Researcher: The target is an HPr-rel-A system PqqD family protein from unclassified Bacteroidota, possibly just one domain of it. The site spans its strands, adjoining loops and helices, and the binder is a 94-residue minibinder.

Target sequence: MQINKNIAISDSGFLFNPATGESYSLNTTGTELLNLIKEGKTLDEITSIFIEKYDTDKITVEKDYQDFTEVIMQYNLSESDAK

Starting binder: SNNPLLQPPAKYTIEDAEFMLKSTKKYVKEEGIDDPDVLEAIALLERIVALARRLGPEAIKEAARYLSGVKHAAEHVKGLKKVLKELEEKLANQ

Predicted complex (target, then binder):
């Protein structure tokens, strides 16, 4: 999954598209996931990072990632500029 | 609410407004946008956000109505001038 490069992410979890003016709030987990995705991390890399940092397991991280990517697609925040 | 990872914001802070403005300016520069009306709208928004920081929460709410990114910026120039004048008057009456 690739996030639209124009999307801005603040340190407080505020998401903004300067092209369209759409904005969203992230929780703490969502902010970390989005930043790692923007850095080009794979699901496996993200999973390893979260397991190392937190008291969690692979299955939980993979589900959160899948839930997050579904919401990203629902809000059209992924690379979808092909019109 | 309901612990979603991502949702539309309920309210904007002044920090959110400043971030939106900074991001819009960066985007305009990177995309090479030179439409005079877009550039004027951004300059007006910059003044409005600065006044909102001095005036407090209600002024932030008014500024947020016009933080629409590039898509609608040129359309907002007249409204932005009106809001700027209103905020300047509010500051003078403090």

Modeller: All structures and binding outcomes here come from computation, not measurement. Each candidate is compared with the parent sequence, meaning the best design so far.

Researcher: Will Phe19Tyr, in the binder's first helix, let it engage the target more strongly?

Modeller: No, less strongly, by prediction. Phe19 rests against target Ala8, Ile9, Ser10 and Phe14. Tyrosine adds a hydrogen bond to the Ile9 backbone but loses Phe14, suggesting that the hydroxyl costs more in fit than it repays.

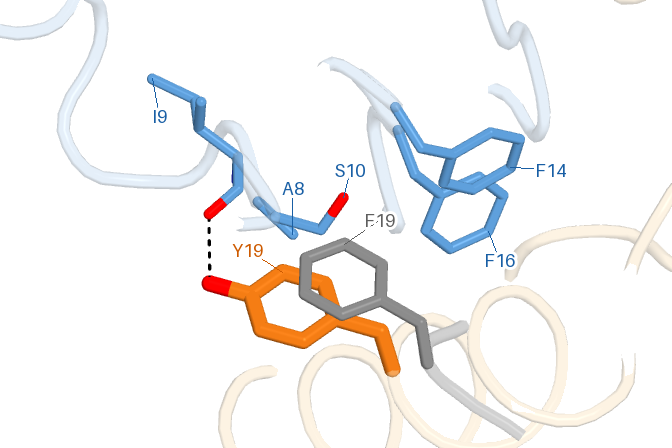
Phe19Tyr near target Ile9 and Phe14, with the old side chain gray, the new one orange and target residues blue. Here and below, any dashes link polar atoms that lie close in one sampled model; the description keeps to bonds found in a majority of the models.

Researcher: Does Leu5Glu, in the N-terminal loop, improve affinity?

Modeller: Yes, predicted affinity improves. Leucine lies against target Thr29, Gly30 and Phe68. Glutamate leaves that patch and adds contact with target Asn27, keeping their backbone pairing. Binder Pro4 now meets Thr29, to which the Asn2 and Asn3 backbones hydrogen-bond. A polar residue here may let the loop settle better. This becomes the parent sequence.

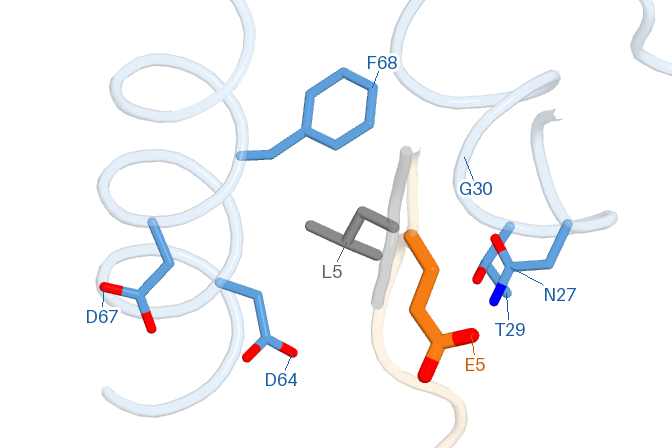
Leu5Glu near target Asn27, Thr29 and Phe68.

Researcher: Say we engineer in Pro4Leu and Asp16Leu. Gain, loss or no real change?

Modeller: A predicted loss. Pro4 nestles among target Thr29, Leu33, Asp64 and Phe68, whereas leucine keeps only Phe68, and neighbouring backbone bonds disappear. Helical position 16 touches target Phe14 either way. Losing proline's rigidity is a plausible cause, though the substitutions aren't separated.

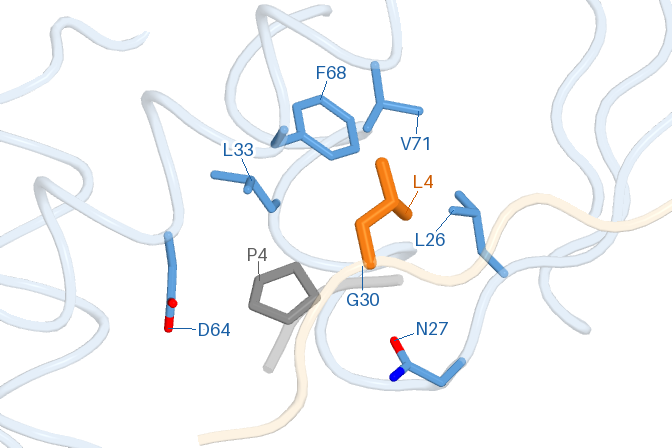
Pro4Leu near target Leu33, Asp64 and Phe68.

Researcher: Will Ala41Arg with Pro57Asp, in the second and third helices, strengthen binding?

Modeller: Yes, stronger binding is expected. Alanine makes no lasting contact, while arginine reaches the backbone of target Pro18 with a hydrogen bond. Binder Lys71 gains a salt bridge to target Glu22, though Val70 loses its backbone bond to Pro18. Position 57 stays off the interface, but could still contribute. Both carry forward.

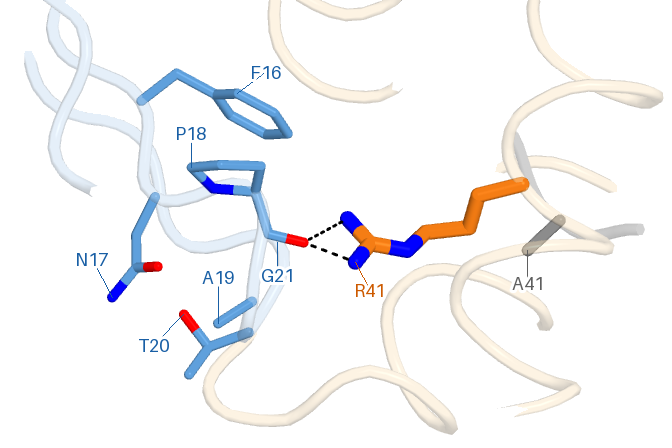
Ala41Arg near target Phe16 and Pro18, with the old binder laid onto the new pose.

Researcher: Is affinity better with Lys11Tyr in the N-terminal loop and Glu58Asp in the third helix?

Modeller: Yes, modelled affinity improves. Neither position holds the target before or after, so direct contacts don't explain it. Elsewhere, binder Arg41 settles against target Phe16 and Pro18, and binder His72 pairs backbones with target Thr20. Both substitutions join the parent sequence.

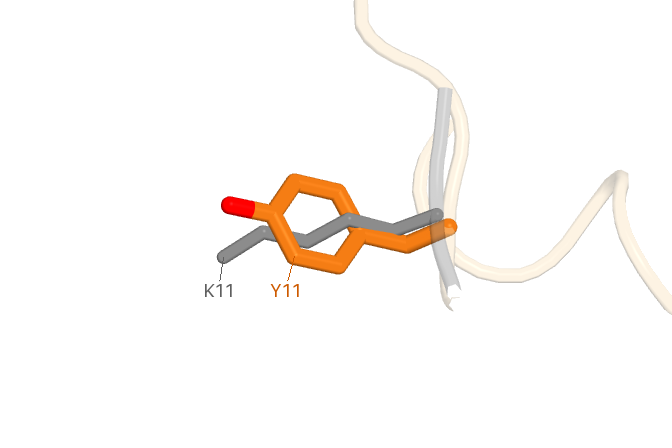
Lys11Tyr, with no target residue close enough to draw.

Researcher: Suppose we add Glu5Phe and Asp57Glu. Gain, loss or neither?

Modeller: A large predicted loss. Phenylalanine covers target Thr29, Gly30, Asp64 and Phe68, much as leucine did, while the binder's Asn2 and Asn3 lose their backbone bonds. Position 57 remains out of contact. I suspect the ring competes with Pro4 for that patch, though the pair changes together.

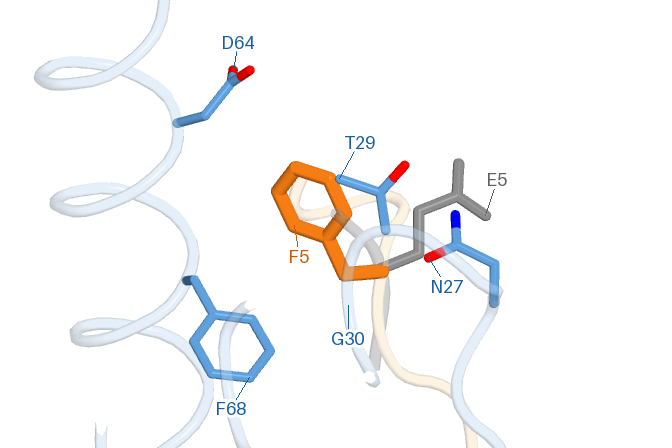
Glu5Phe near target Thr29, Asp64 and Phe68.

Researcher: Will Tyr27Phe in the first helix, with Val70Ala in a loop, tighten the binder's hold?

Modeller: No, the predicted hold is about as strong. Either ring lies against target Asn6, Pro18 and Ala19, so the hydroxyl looks dispensable. Valine sits on target Gly21, which alanine only grazes. The parent sequence stays.

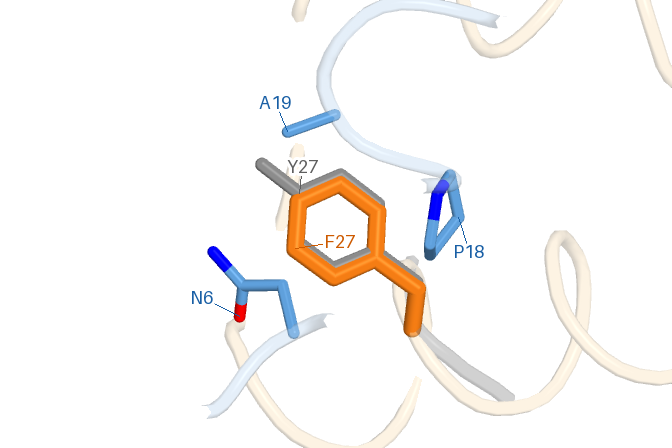
Tyr27Phe near target Asn6, Pro18 and Ala19.

Researcher: Do the loop substitutions Tyr12Ser and His72Gln improve affinity?

Modeller: No, computed affinity drops sharply. Tyr12 presses on target Phe14 and Ser23 and hydrogen-bonds to the latter, while serine is apparently too short to reach. Gln72 loses histidine's backbone pairing with target Thr20. Either loss could matter.

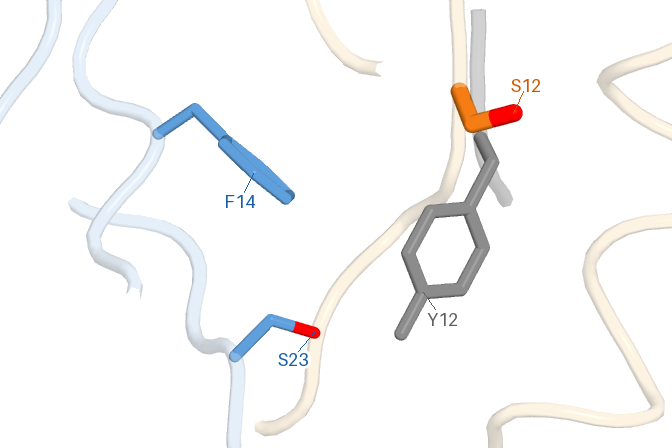
Tyr12Ser near target Phe14 and Ser23.

Researcher: Say we put Phe19Tyr into the current parent sequence. Gain, loss or no change?

Modeller: A predicted loss. Tyrosine again bonds to the target's Ile9 backbone. This time it keeps Phe14 but loses Phe16, and binder Arg41 stops leaning on target Phe16 and Pro18. The hydroxyl may pull the ring from its best position.

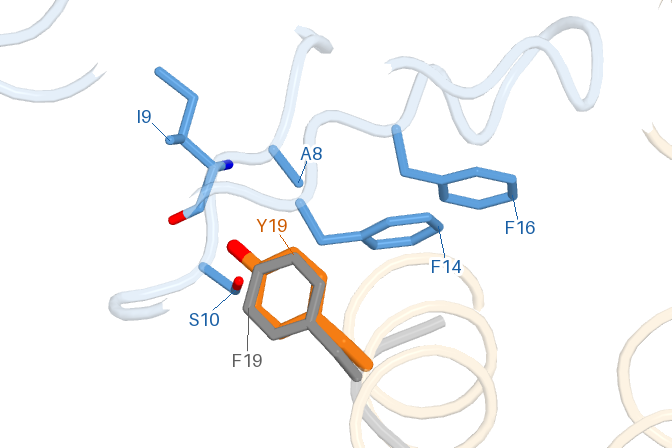
Phe19Tyr near target Ile9, Phe14 and Phe16.

Researcher: Will a candidate combining Asn3Leu with Phe19Tyr bind more strongly?

Modeller: No, less strongly in the model. In the N-terminal loop, Leu3 touches target Asp64 and keeps the backbone bond to Asn27, but loses the one to Thr29. Tyr19 again trades Phe16 for the Ile9 bond. Since tyrosine alone is unfavorable, leucine's own effect is unclear.

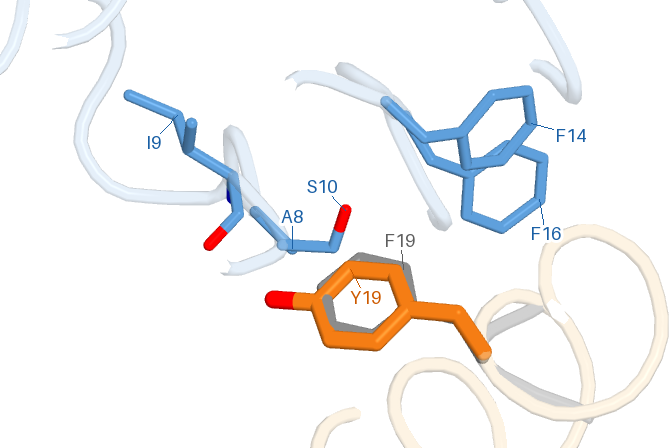
Phe19Tyr, from the paired candidate, near target Ile9 and Phe16.

Researcher: Does affinity rise with Pro4Lys and Leu6Ile?

Modeller: No, predicted affinity falls. Lysine abandons proline's patch and only brushes target Asn27. Leu6 sits among target Tyr24, Leu26, Phe68, Val71, Tyr75 and Leu77, and isoleucine keeps all but Leu77. Binder Glu5 also approaches target Asp64, where like charges may repel. Neither substitution can be blamed alone.

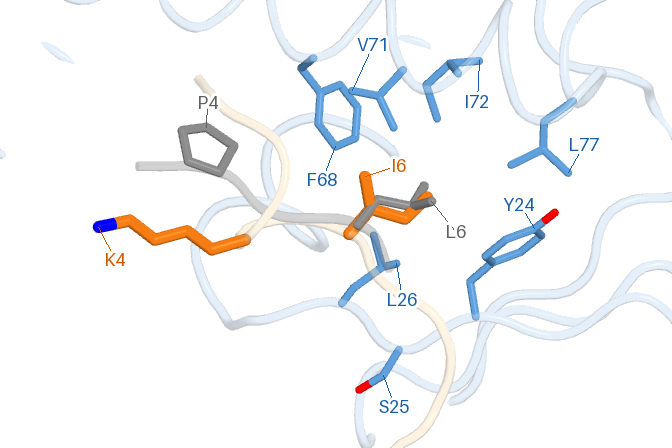
Leu6Ile and Pro4Lys, with target Tyr24, Leu26, Phe68 and Leu77.

Researcher: Suppose we make Glu5Ser. Gain, loss or neither?

Modeller: No real change is predicted. Serine preserves the backbone bonds to target Asn27 and replaces glutamate's packing there with a hydrogen bond, though binder Asn3 loses its bond to target Thr29. Negative charge seems unnecessary here. The parent sequence keeps glutamate.

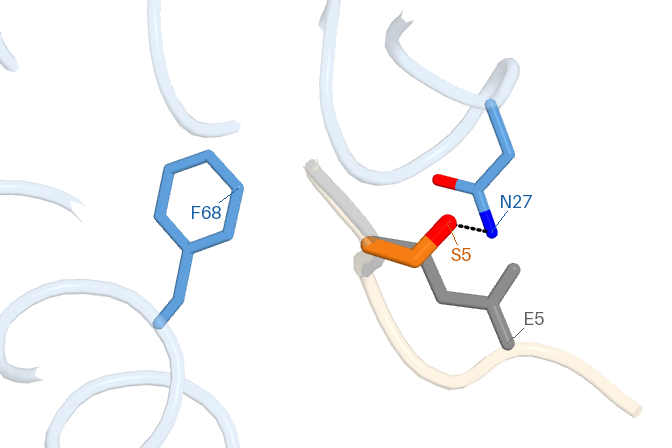
Glu5Ser near target Asn27 and Phe68.

Researcher: Will Glu31Met, in the first helix, give stronger engagement?

Modeller: No, the computed engagement is weaker. Glutamate only skims target Lys5 and Asn6, and methionine has no lasting contact. Binder Arg41 also loses its bond to target Pro18. Attraction between glutamate and Lys5 might help position the binder, but such faint contact explains little.

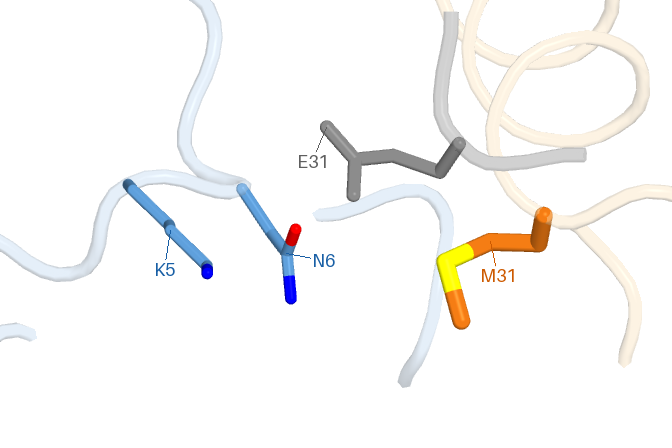
Glu31Met near target Lys5 and Asn6.

Researcher: Does Arg41Lys improve affinity?

Modeller: No, expected affinity drops. Arginine lies against target Phe16 and Pro18 and bonds to the Pro18 backbone. Lysine does none of this, and binder His72 loses its pairing with target Thr20. Positive charge alone seems insufficient, and arginine's flat, hydrogen-bonding end probably fits better.

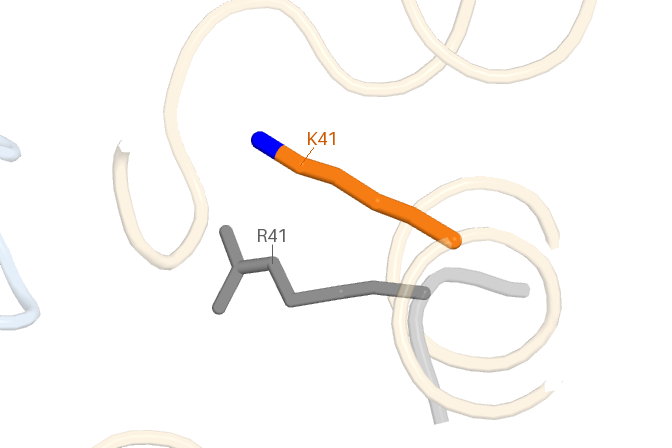
Arg41Lys with the old binder laid onto the new pose and no target residue close enough to draw.

Researcher: Say we introduce Pro4Arg alone. Gain, loss or no change?

Modeller: A large predicted loss. Arginine loses target Thr29 and Leu33 and scarcely reaches Asp64 and Phe68, while the backbone bonds of binder Asn2 and Asn3 vanish. This isolates position 4, where proline's compact ring probably both fills the patch and shapes the loop.

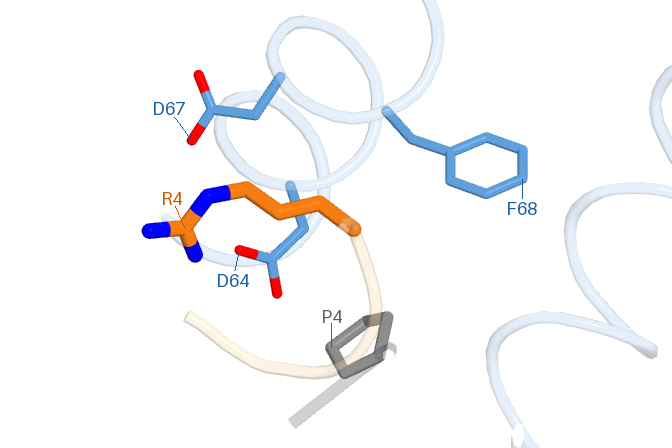
Pro4Arg near target Asp64 and Phe68, with the old binder laid onto the new pose.

Researcher: Will Gln7Asn with Asp16Gly strengthen the interaction?

Modeller: No, it is predicted to be far weaker. Loop position 7 keeps its backbone pairing with target Ser25, but Gly16 hardly touches target Phe14, where aspartate rested. Binder Leu6 and Phe19 also shed contacts. Glycine may loosen the first helix, although asparagine could share the blame.

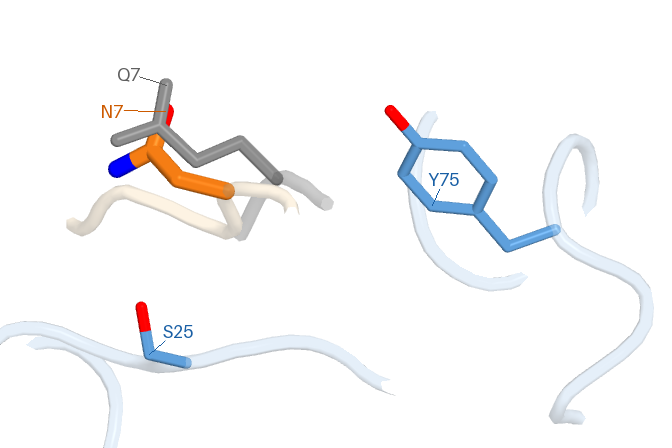
Gln7Asn near target Ser25 and Tyr75.

Researcher: Is affinity higher with Tyr27Leu and Arg41Gln?

Modeller: No, predicted affinity is steady. Leu27 retains target Pro18 and Ala19 but loses Asn6. Gln41 gives up arginine's packing yet keeps the Pro18 backbone bond, and binder Thr24 gains contact with Pro18. Taken with the lysine result, this suggests the bond matters more than the charge. Neither substitution is kept.

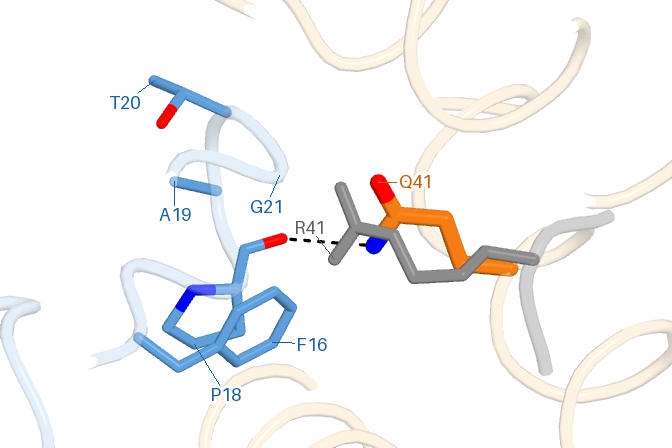
Arg41Gln near target Phe16 and Pro18.

Researcher: Which design is best overall?

Modeller: The one carrying Leu5Glu, Lys11Tyr, Ala41Arg, Pro57Asp and Glu58Asp. It is predicted to bind far better than the start, with a confidently modelled interface.

Final binder: SNNPELQPPAYYTIEDAEFMLKSTKKYVKEEGIDDPDVLERIALLERIVALARRLGDDAIKEAARYLSGVKHAAEHVKGLKKVLKELEEKLANQ

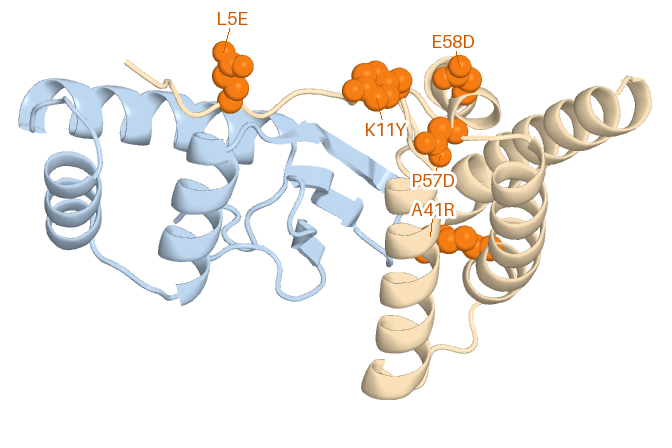
The final complex, target pale blue and binder pale orange, with side chains that differ from the start as orange spheres.

Researcher: What does this target want from a binder?

Modeller: The predictions favor an N-terminal loop whose backbone bonds to target Ser25, Asn27 and Thr29. In that loop they favor proline at 4 against target Leu33 and Phe68, a polar glutamate or serine at 5, and leucine at 6 in the neighbouring hydrophobic patch.

Around target Phe14 and Phe16, the best design places Tyr12, Asp16, Phe19 and Met20. Position 41 appears to need a hydrogen bond to the target's Pro18 backbone, from arginine or perhaps glutamine. Position 27 seems to accept a ring or leucine, and the backbones of binder His72 and Ala73 pair with target Thr20.

The predictions argue against replacing Pro4, and against tyrosine at 19, methionine at 31 or lysine at 41. Bulky hydrophobic residues at 5 also look unfavorable, as does shrinking 12 or 16, although that last evidence comes only from paired substitutions.